Interviewer: A tryptophan on a target loop meets two binder helices at this site. The target is a Cof-subfamily hydrolase of the haloacid dehalogenase superfamily, from Eubacteriales.

Its sequence is: MKYKLICIDMDGTLLSNAHDVSEENRLALKKATEKGVKIAITTGRLFTSASHYSNIIGVKAPIISSNGAYIREKDREEVIYKSTLSKEQMFKIYEVTKKYGLLTYFNTCDTVISEIKIPETHAYKISNRELPEDVRIKFVEGRDFPEIFEEYEGKILKAIAIENEDKPKLQQAKEEISKYKDLEVVSSWDNNFEVMAAGTSKGKAAERLAEMLGIKREEVICVGDSENDISMIKYAGLGVAMGNAMDIVKEAADYVTDTNVNSGVAKMINKFVLDEQVIDVE

The starting 93-residue minibinder is: GLEEIIEIMREFIRDLEEKVKNGEDYRELLEEFVEKLKEELEKARERGEERPAEVLERLIFFSETFMAFGDLSIYEYIYLLKKYLKEVEELAS

Computed backbone of the complex, before any changes:
Amino acid sequence: MKYKLICIDMDGTLLSNAHDVSEENRLALKKATEKGVKIAITTGRLFTSASHYSNIIGVKAPIISSNGAYIREKDREEVIYKSTLSKEQMFKIYEVTKKYGLLTYFNTCDTVISEIKIPETHAYKISNRELPEDVRIKFVEGRDFPEIFEEYEGKILKAIAIENEDKPKLQQAKEEISKYKDLEVVSSWDNNFEVMAAGTSKGKAAERLAEMLGIKREEVICVGDSENDISMIKYAGLGVAMGNAMDIVKEAADYVTDTNVNSGVAKMINKFVLDEQVIDVE
Amino acid sequence: GLEEIIEIMREFIRDLEEKVKNGEDYRELLEEFVEKLKEELEKARERGEERPAEVLERLIFFSETFMAFGDLSIYEYIYLLKKYLKEVEELAS
């Protein structure tokens, strides 16, 4: 089978634990590109922070950011795809989060928006300072959300609601928002839920990108390590799990490669795309 | 004191890295870490230990906001936590 598109998760997959790209990974990506294979990066990160890593992978690649809500190349202004919350959807979310008194944030591709000041010790602020200034997340603080919904119409990708203490309250709000069929609601931890427009996933984003490129599903490789990667692993003609992936991710995959710290992406590319030193019997 | 915080961080990071390496669910471990830090913060405040209390406050808030924002990976959390551990070790020396 000849593969034409590789969609690669960032954290825990392409990136080492020190947030570097190994020379083996960089070389394999370069060789794949020289053979005409398209590379796409997938991540839960906002586009702006993810774009930093597109600079160090050594090839031009579109970025499927915010878990599929936003697809764009770093050096092009044209947005390939976006899935945004409408003004009506943002008001639905806000009415519920305000009713329950939940701390709420709204994100664009490069901006985190809050009605309150975000402390400098916040994980987002700390993480942001590790980035070069030109790719840092912008913070808009102390603004009323109704005004934001008007100003940022067409740009909001996600809402995030937080409650560290009263977990039943958070769950009640999550259940109330989940009744809206046009919204996708997920939790990564027991202190949050996140809201996006329905139908947002890495798998659907990979499918859309492949269609735009004229590439069949059978010609797509997707590789990842986490639960949010399962959708694209199942979509792909060859679904690949990292050696450090969770068992549920490995079970969904067609092939398990080495760990991120042992350049598992490069090993997968060498085996399935480059055919280097591969014994053709198994 | 700071030495106790350092030991708590080292043990947590070691245990967390092992779970992540093996693809194991680390969520309970992180929740237990935050609870432990809160217990130590109460002790530090009762003793009037300002620097340990500041370190603990920062660790707790950093960890809780990591948990609240699903866009940050566990790998980034570990990376940043290790950097902060080094800073705390320098304060203690």

Designer: All structures and binding outcomes here are computed predictions, with no assay behind them.

Interviewer: What do the binder substitutions Arg58Gln and Glu76Ser do?

Designer: They give a predicted loss. Position 58 still touches target Thr121, but Ser76, in helix 4, gives up glutamate's salt bridge to target Arg45 and hydrogen bond to Ser127. Its short, neutral side chain is the likelier cause. The starting design remains the parent, our best so far.

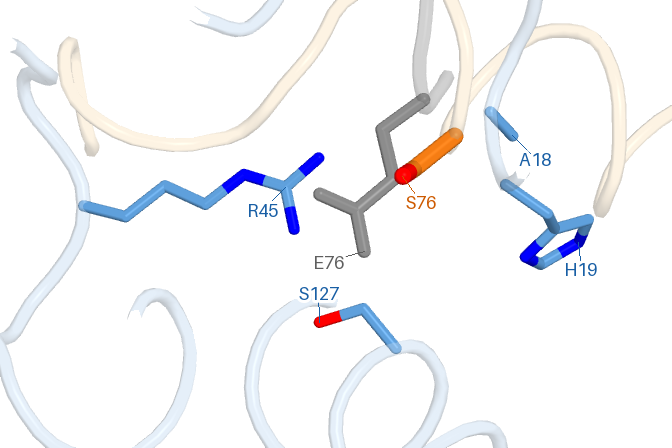
Glu76Ser, with the old side chain gray, the new one orange, and target Ala18, His19, Arg45 and Ser127 blue. Dashes in these pictures mark polar contacts in a single prediction; the text follows the consensus of the predictions, so the two can differ.

Interviewer: And Glu31Lys with Phe61Val?

Designer: The modelled interface improves, making this the parent. In helix 2, Lys31 replaces a like-charge pairing with a salt bridge to target Asp190. In helix 3, Val61 keeps target Thr121 but loses Pro119 and His122. The charge reversal plausibly helps, though neither substitution is tested alone.

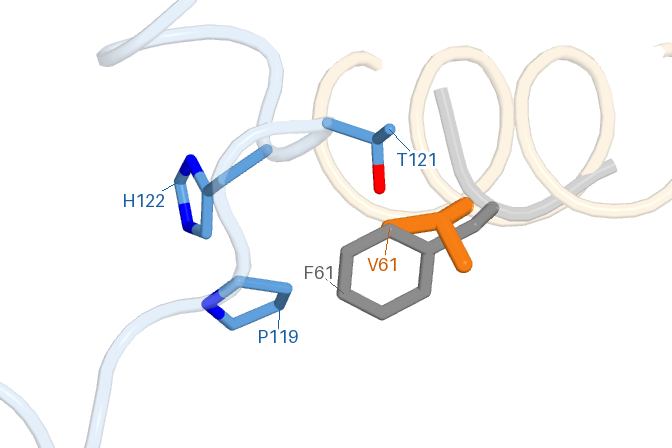
Phe61Val beside target Pro119, Thr121 and His122.

Interviewer: How about Leu30Val, Asp71Glu and Leu80Ala?

Designer: Predicted binding is weaker. Val30 still meets the target's tryptophan, Trp189. In the binder's loop, the longer Glu71 abandons a salt bridge to target Lys158 for hydrogen bonds to Arg45, Leu46 and Ser49. Ala80 loses most of leucine's packing against target Ile126, Ser127 and Glu130, which may be costly.

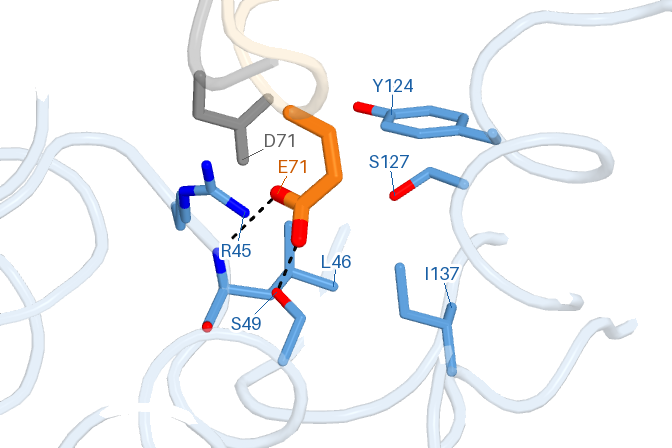
Asp71Glu near target Arg45, Leu46, Ser49 and Tyr124, with the old binder laid onto the new pose.

Interviewer: What happens with Thr65Ile and Leu72Trp?

Designer: There is a large predicted loss. Thr65, in helix 3, rests on target His122 and hydrogen-bonds to Ala123's backbone. Isoleucine lacks that hydroxyl and contacts target Pro119 instead, while the bulky Trp72 trades target Tyr124 for His122. Either could unsettle this close fit.

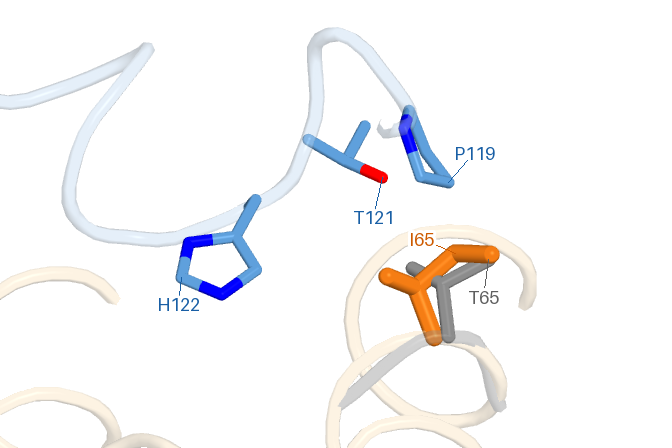
Thr65Ile near target Pro119, Thr121 and His122, with the old binder laid onto the new pose.

Interviewer: And Arg27Lys with Ala68Gly?

Designer: The prediction is about level, so the parent stays. Lys27 keeps target Trp189 and adds a hydrogen bond to Ser188's backbone. Gly68 loses contact with target Ile162 but retains its backbone hydrogen bond to Asn192, which needs no side chain.

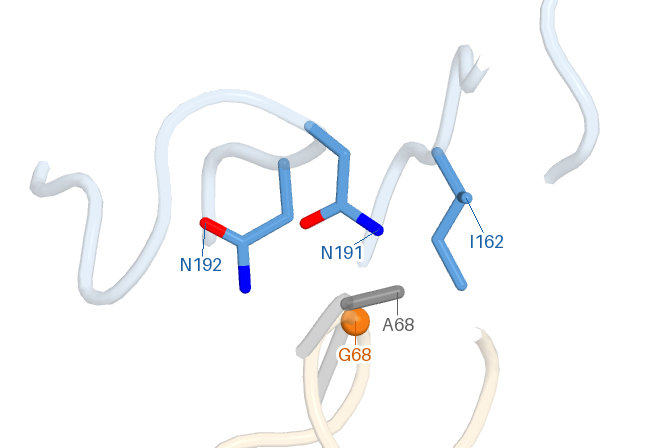
Ala68Gly beside target Ile162, Asn191 and Asn192.

Interviewer: The next round pairs Phe69Met with Gly70Asn.

Designer: Predicted binding is essentially unchanged, and neither is kept. At the end of helix 3, flexible, hydrophobic methionine occupies the target pocket of Tyr105, His122, Tyr124 and Ile160, missing only Ile162. Asn70 maintains a hydrogen bond to target Glu194, while binder Asp71 loses its bridge to Lys158.

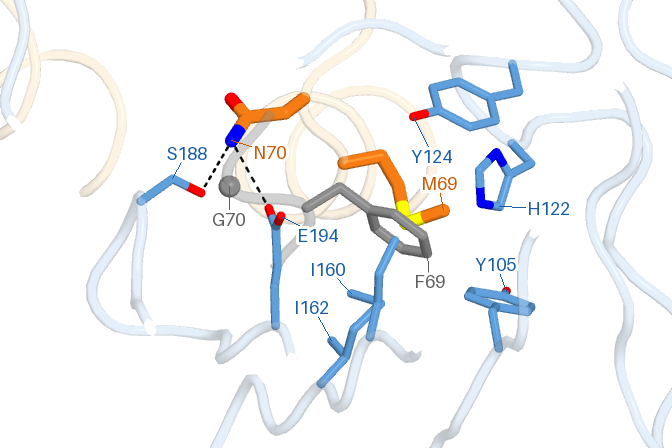
Phe69Met and Gly70Asn among target Tyr105, His122, Tyr124, Ile160 and Glu194.

Interviewer: What about Thr65Asn and Phe69Lys?

Designer: They come out far behind in the prediction. No reliable binding arrangement emerges, so contacts cannot explain it. Burying lysine's charge in a largely hydrophobic pocket is probably unfavorable, but Thr65 is lost too.

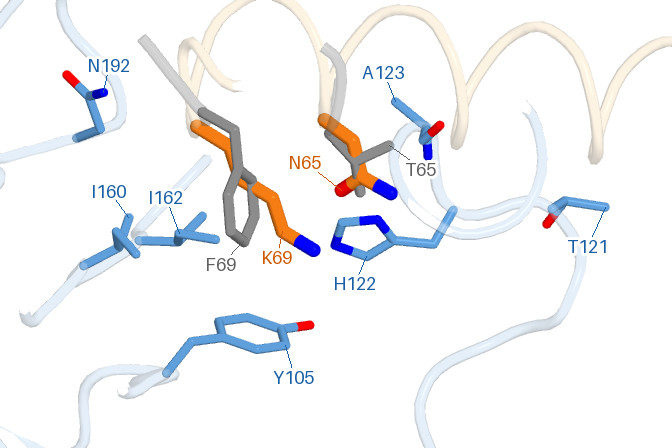
Phe69Lys and Thr65Asn laid onto the earlier design's pose, near target Tyr105, His122, Ala123 and Ile160.

Interviewer: How do Arg27Glu, Leu30Lys and Arg58Leu fare?

Designer: The modelled interface deteriorates sharply. Glu27 leaves target Trp189 and brings negative charge beside Asp190, while Lys30 puts a charged residue where leucine met the ring. Leu58 keeps target Thr121, so the helix 2 substitutions look more responsible.

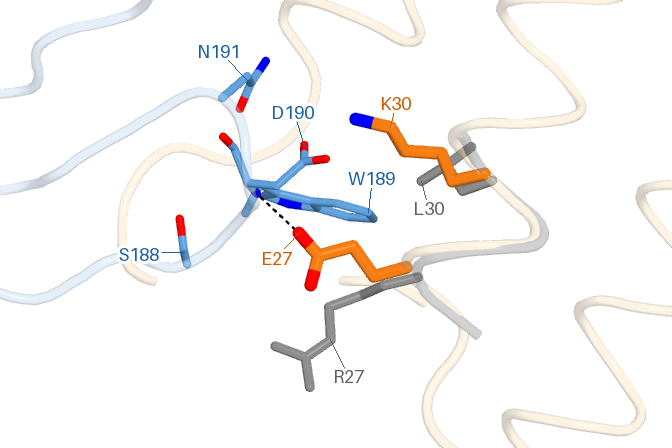
Arg27Glu and Leu30Lys beside target Trp189 and Asp190.

Interviewer: And Met67Arg with Lys83Tyr?

Designer: Predicted binding is far weaker, and the binder's placement is too uncertain to interpret. In the parent, Met67 lies against target Trp189, and Lys83 forms a salt bridge with target Glu130. Charging the first position or neutralizing the second could each do harm.

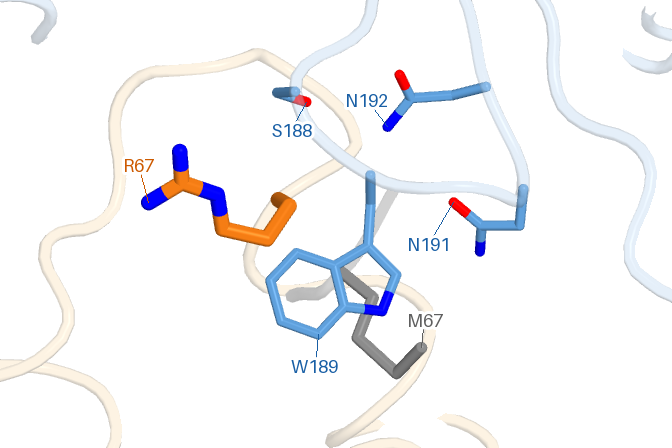
Met67Arg near target Ser188, Trp189, Asn191 and Asn192.

Interviewer: What follows from Ser73Ala and Glu76Val?

Designer: They are predicted to impair binding. Ala73 still touches target Asp11. Val76 keeps target His19 but forfeits the polar bonds to Arg45 and Ser127. As with serine earlier, this suggests the carboxylate is useful.

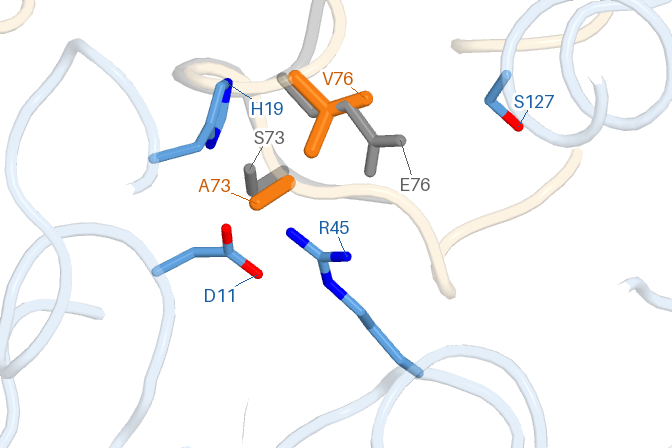
Glu76Val and Ser73Ala near target Asp11, His19, Arg45 and Ser127.

Interviewer: Now take Gly23Ala, Arg58Gly and Asp71Gly.

Designer: This round brings a predicted gain and a new parent. Loop position 23 only grazes the target either way, Gly58 nearly loses target Thr121, and Gly71 surrenders bonds to target Tyr124 and Lys158. Those losses don't explain a gain. However, binder Phe62 adds a backbone hydrogen bond to target Thr121, Leu72 reaches target Ser127, and Tyr79 hydrogen-bonds to target Glu130. Perhaps smaller residues let their neighbors settle.

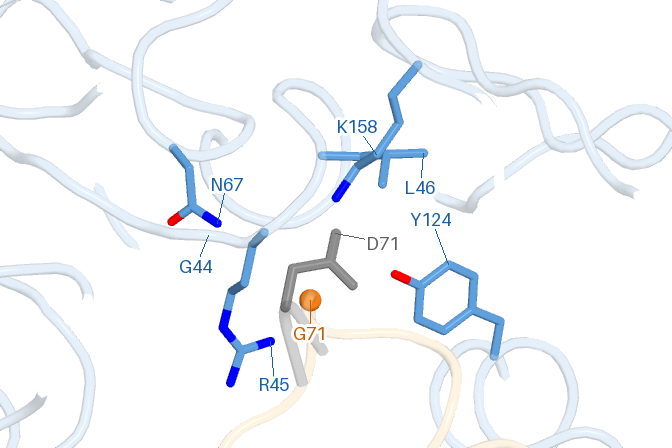
Asp71Gly near target Gly44, Arg45, Tyr124 and Lys158.

Interviewer: What does Phe69Met do alongside Tyr75Leu?

Designer: The pair comes out ahead in the prediction and is carried forward. Met69 occupies the pocket and adds a backbone hydrogen bond to target Tyr124. In helix 4, Leu75 exchanges target Asp11, Gly12 and Asn244 for Asn17 and Ala18, while binder Gly71 gains a backbone hydrogen bond to target Arg45. Methionine's earlier round was level, so leucine or the altered loop may make the difference.

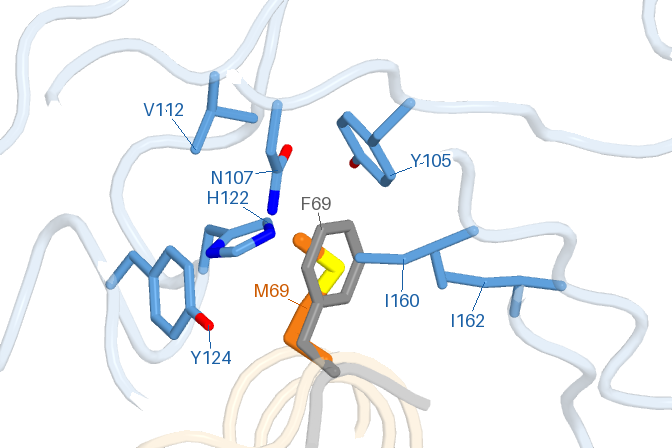
Phe69Met among target Tyr105, His122, Tyr124, Ile160 and Ile162.

Interviewer: And Glu64Lys with Leu75Ala?

Designer: That is a predicted loss. Lys64, in helix 3, gains a salt bridge to target Glu165 but drops hydrogen bonds to Asn164 and Asn191. Ala75 no longer reaches target Ala18. Matching charges apparently cannot repay the lost fit.

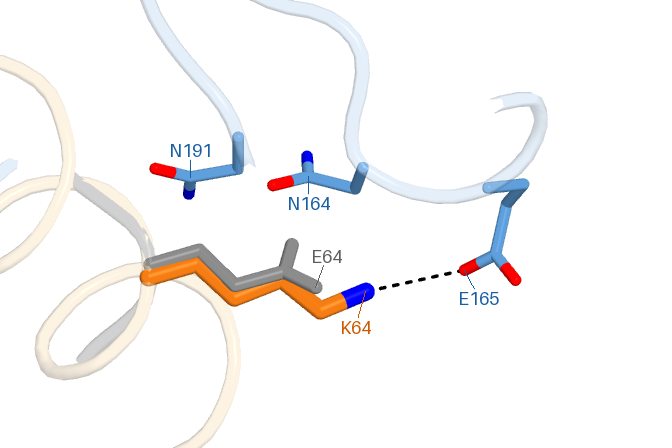
Glu64Lys beside target Asn164, Glu165 and Asn191.

Interviewer: How about Leu30Arg and Tyr84Lys?

Designer: The modelled interface deteriorates. Arg30 only brushes target Trp189, and binder Tyr26 loses that ring too. Lys84, in helix 4, gives up tyrosine's contact with target Ile126. Both exchange hydrophobic packing for charge, and either may contribute.

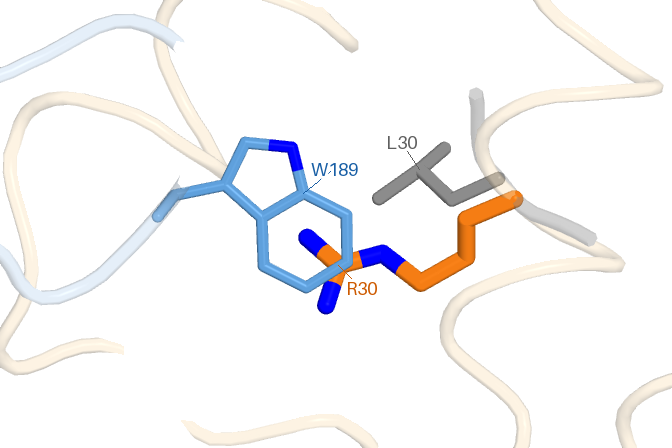
Leu30Arg beside target Trp189.

Interviewer: What of Lys38His and Leu80His?

Designer: Predicted binding holds about steady, and the parent stays. His38, in helix 2, loses a salt bridge to target Glu165, suggesting that bridge is dispensable. Unlike the earlier alanine, His80 still covers target Ile126 and Glu130.

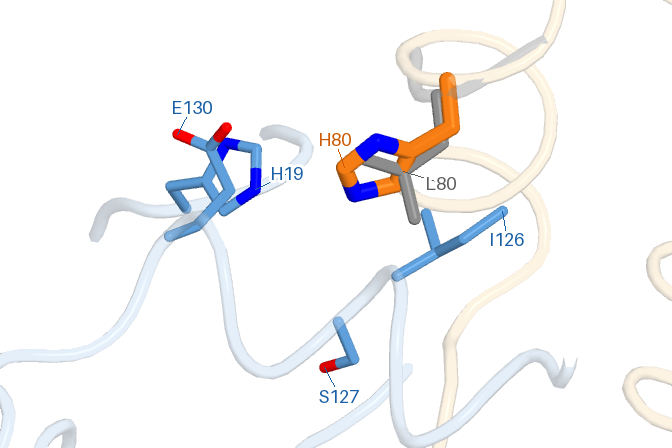
Leu80His near target His19, Ile126, Ser127 and Glu130.

Interviewer: Which design is best overall?

Designer: The one carrying Gly23Ala, Glu31Lys, Arg58Gly, Phe61Val, Phe69Met, Asp71Gly and Tyr75Leu. Its predicted binding is far stronger than the starting design's, and its interface is confidently modelled.

Its sequence is: GLEEIIEIMREFIRDLEEKVKNAEDYRELLKEFVEKLKEELEKARERGEERPAEVLEGLIVFSETFMAMGGLSILEYIYLLKKYLKEVEELAS

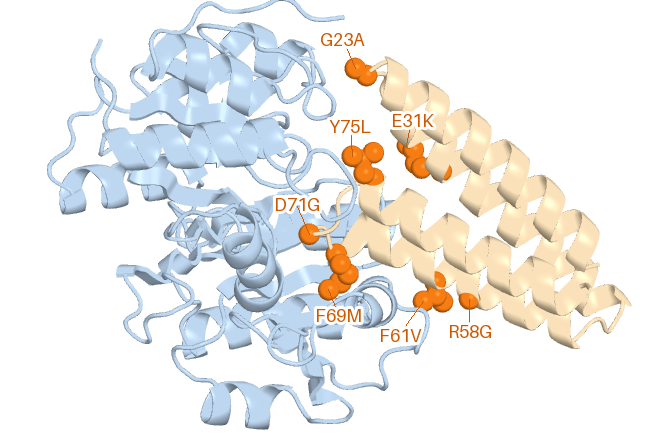
The final complex, with the target pale blue, the binder pale orange and side chains that differ from the start as orange spheres.

Interviewer: So what does this target want from a binder?

Designer: The substitutions come in groups, so individual preferences are inferences. The predictions favor surrounding target Trp189 with binder Tyr26, Arg27, Leu30 and Met67, with a positive residue at 31 facing target Asp190. Centrally, they favor Thr65's hydroxyl against target Ala123, Glu64's hydrogen bonds, and hydrophobic methionine or phenylalanine at 69, followed by a loop with glycine at 71 and leucine at 72.

Along binder helix 4, they favor leucine at 75, glutamate at 76 for target Arg45, lysine at 83 for target Glu130, and enough bulk at 80 and 84 to cover target Ile126. They disfavor variants that put positive charge at binder positions 30, 67 or 69, add an acid beside target Asp190, or replace Thr65 or Glu76.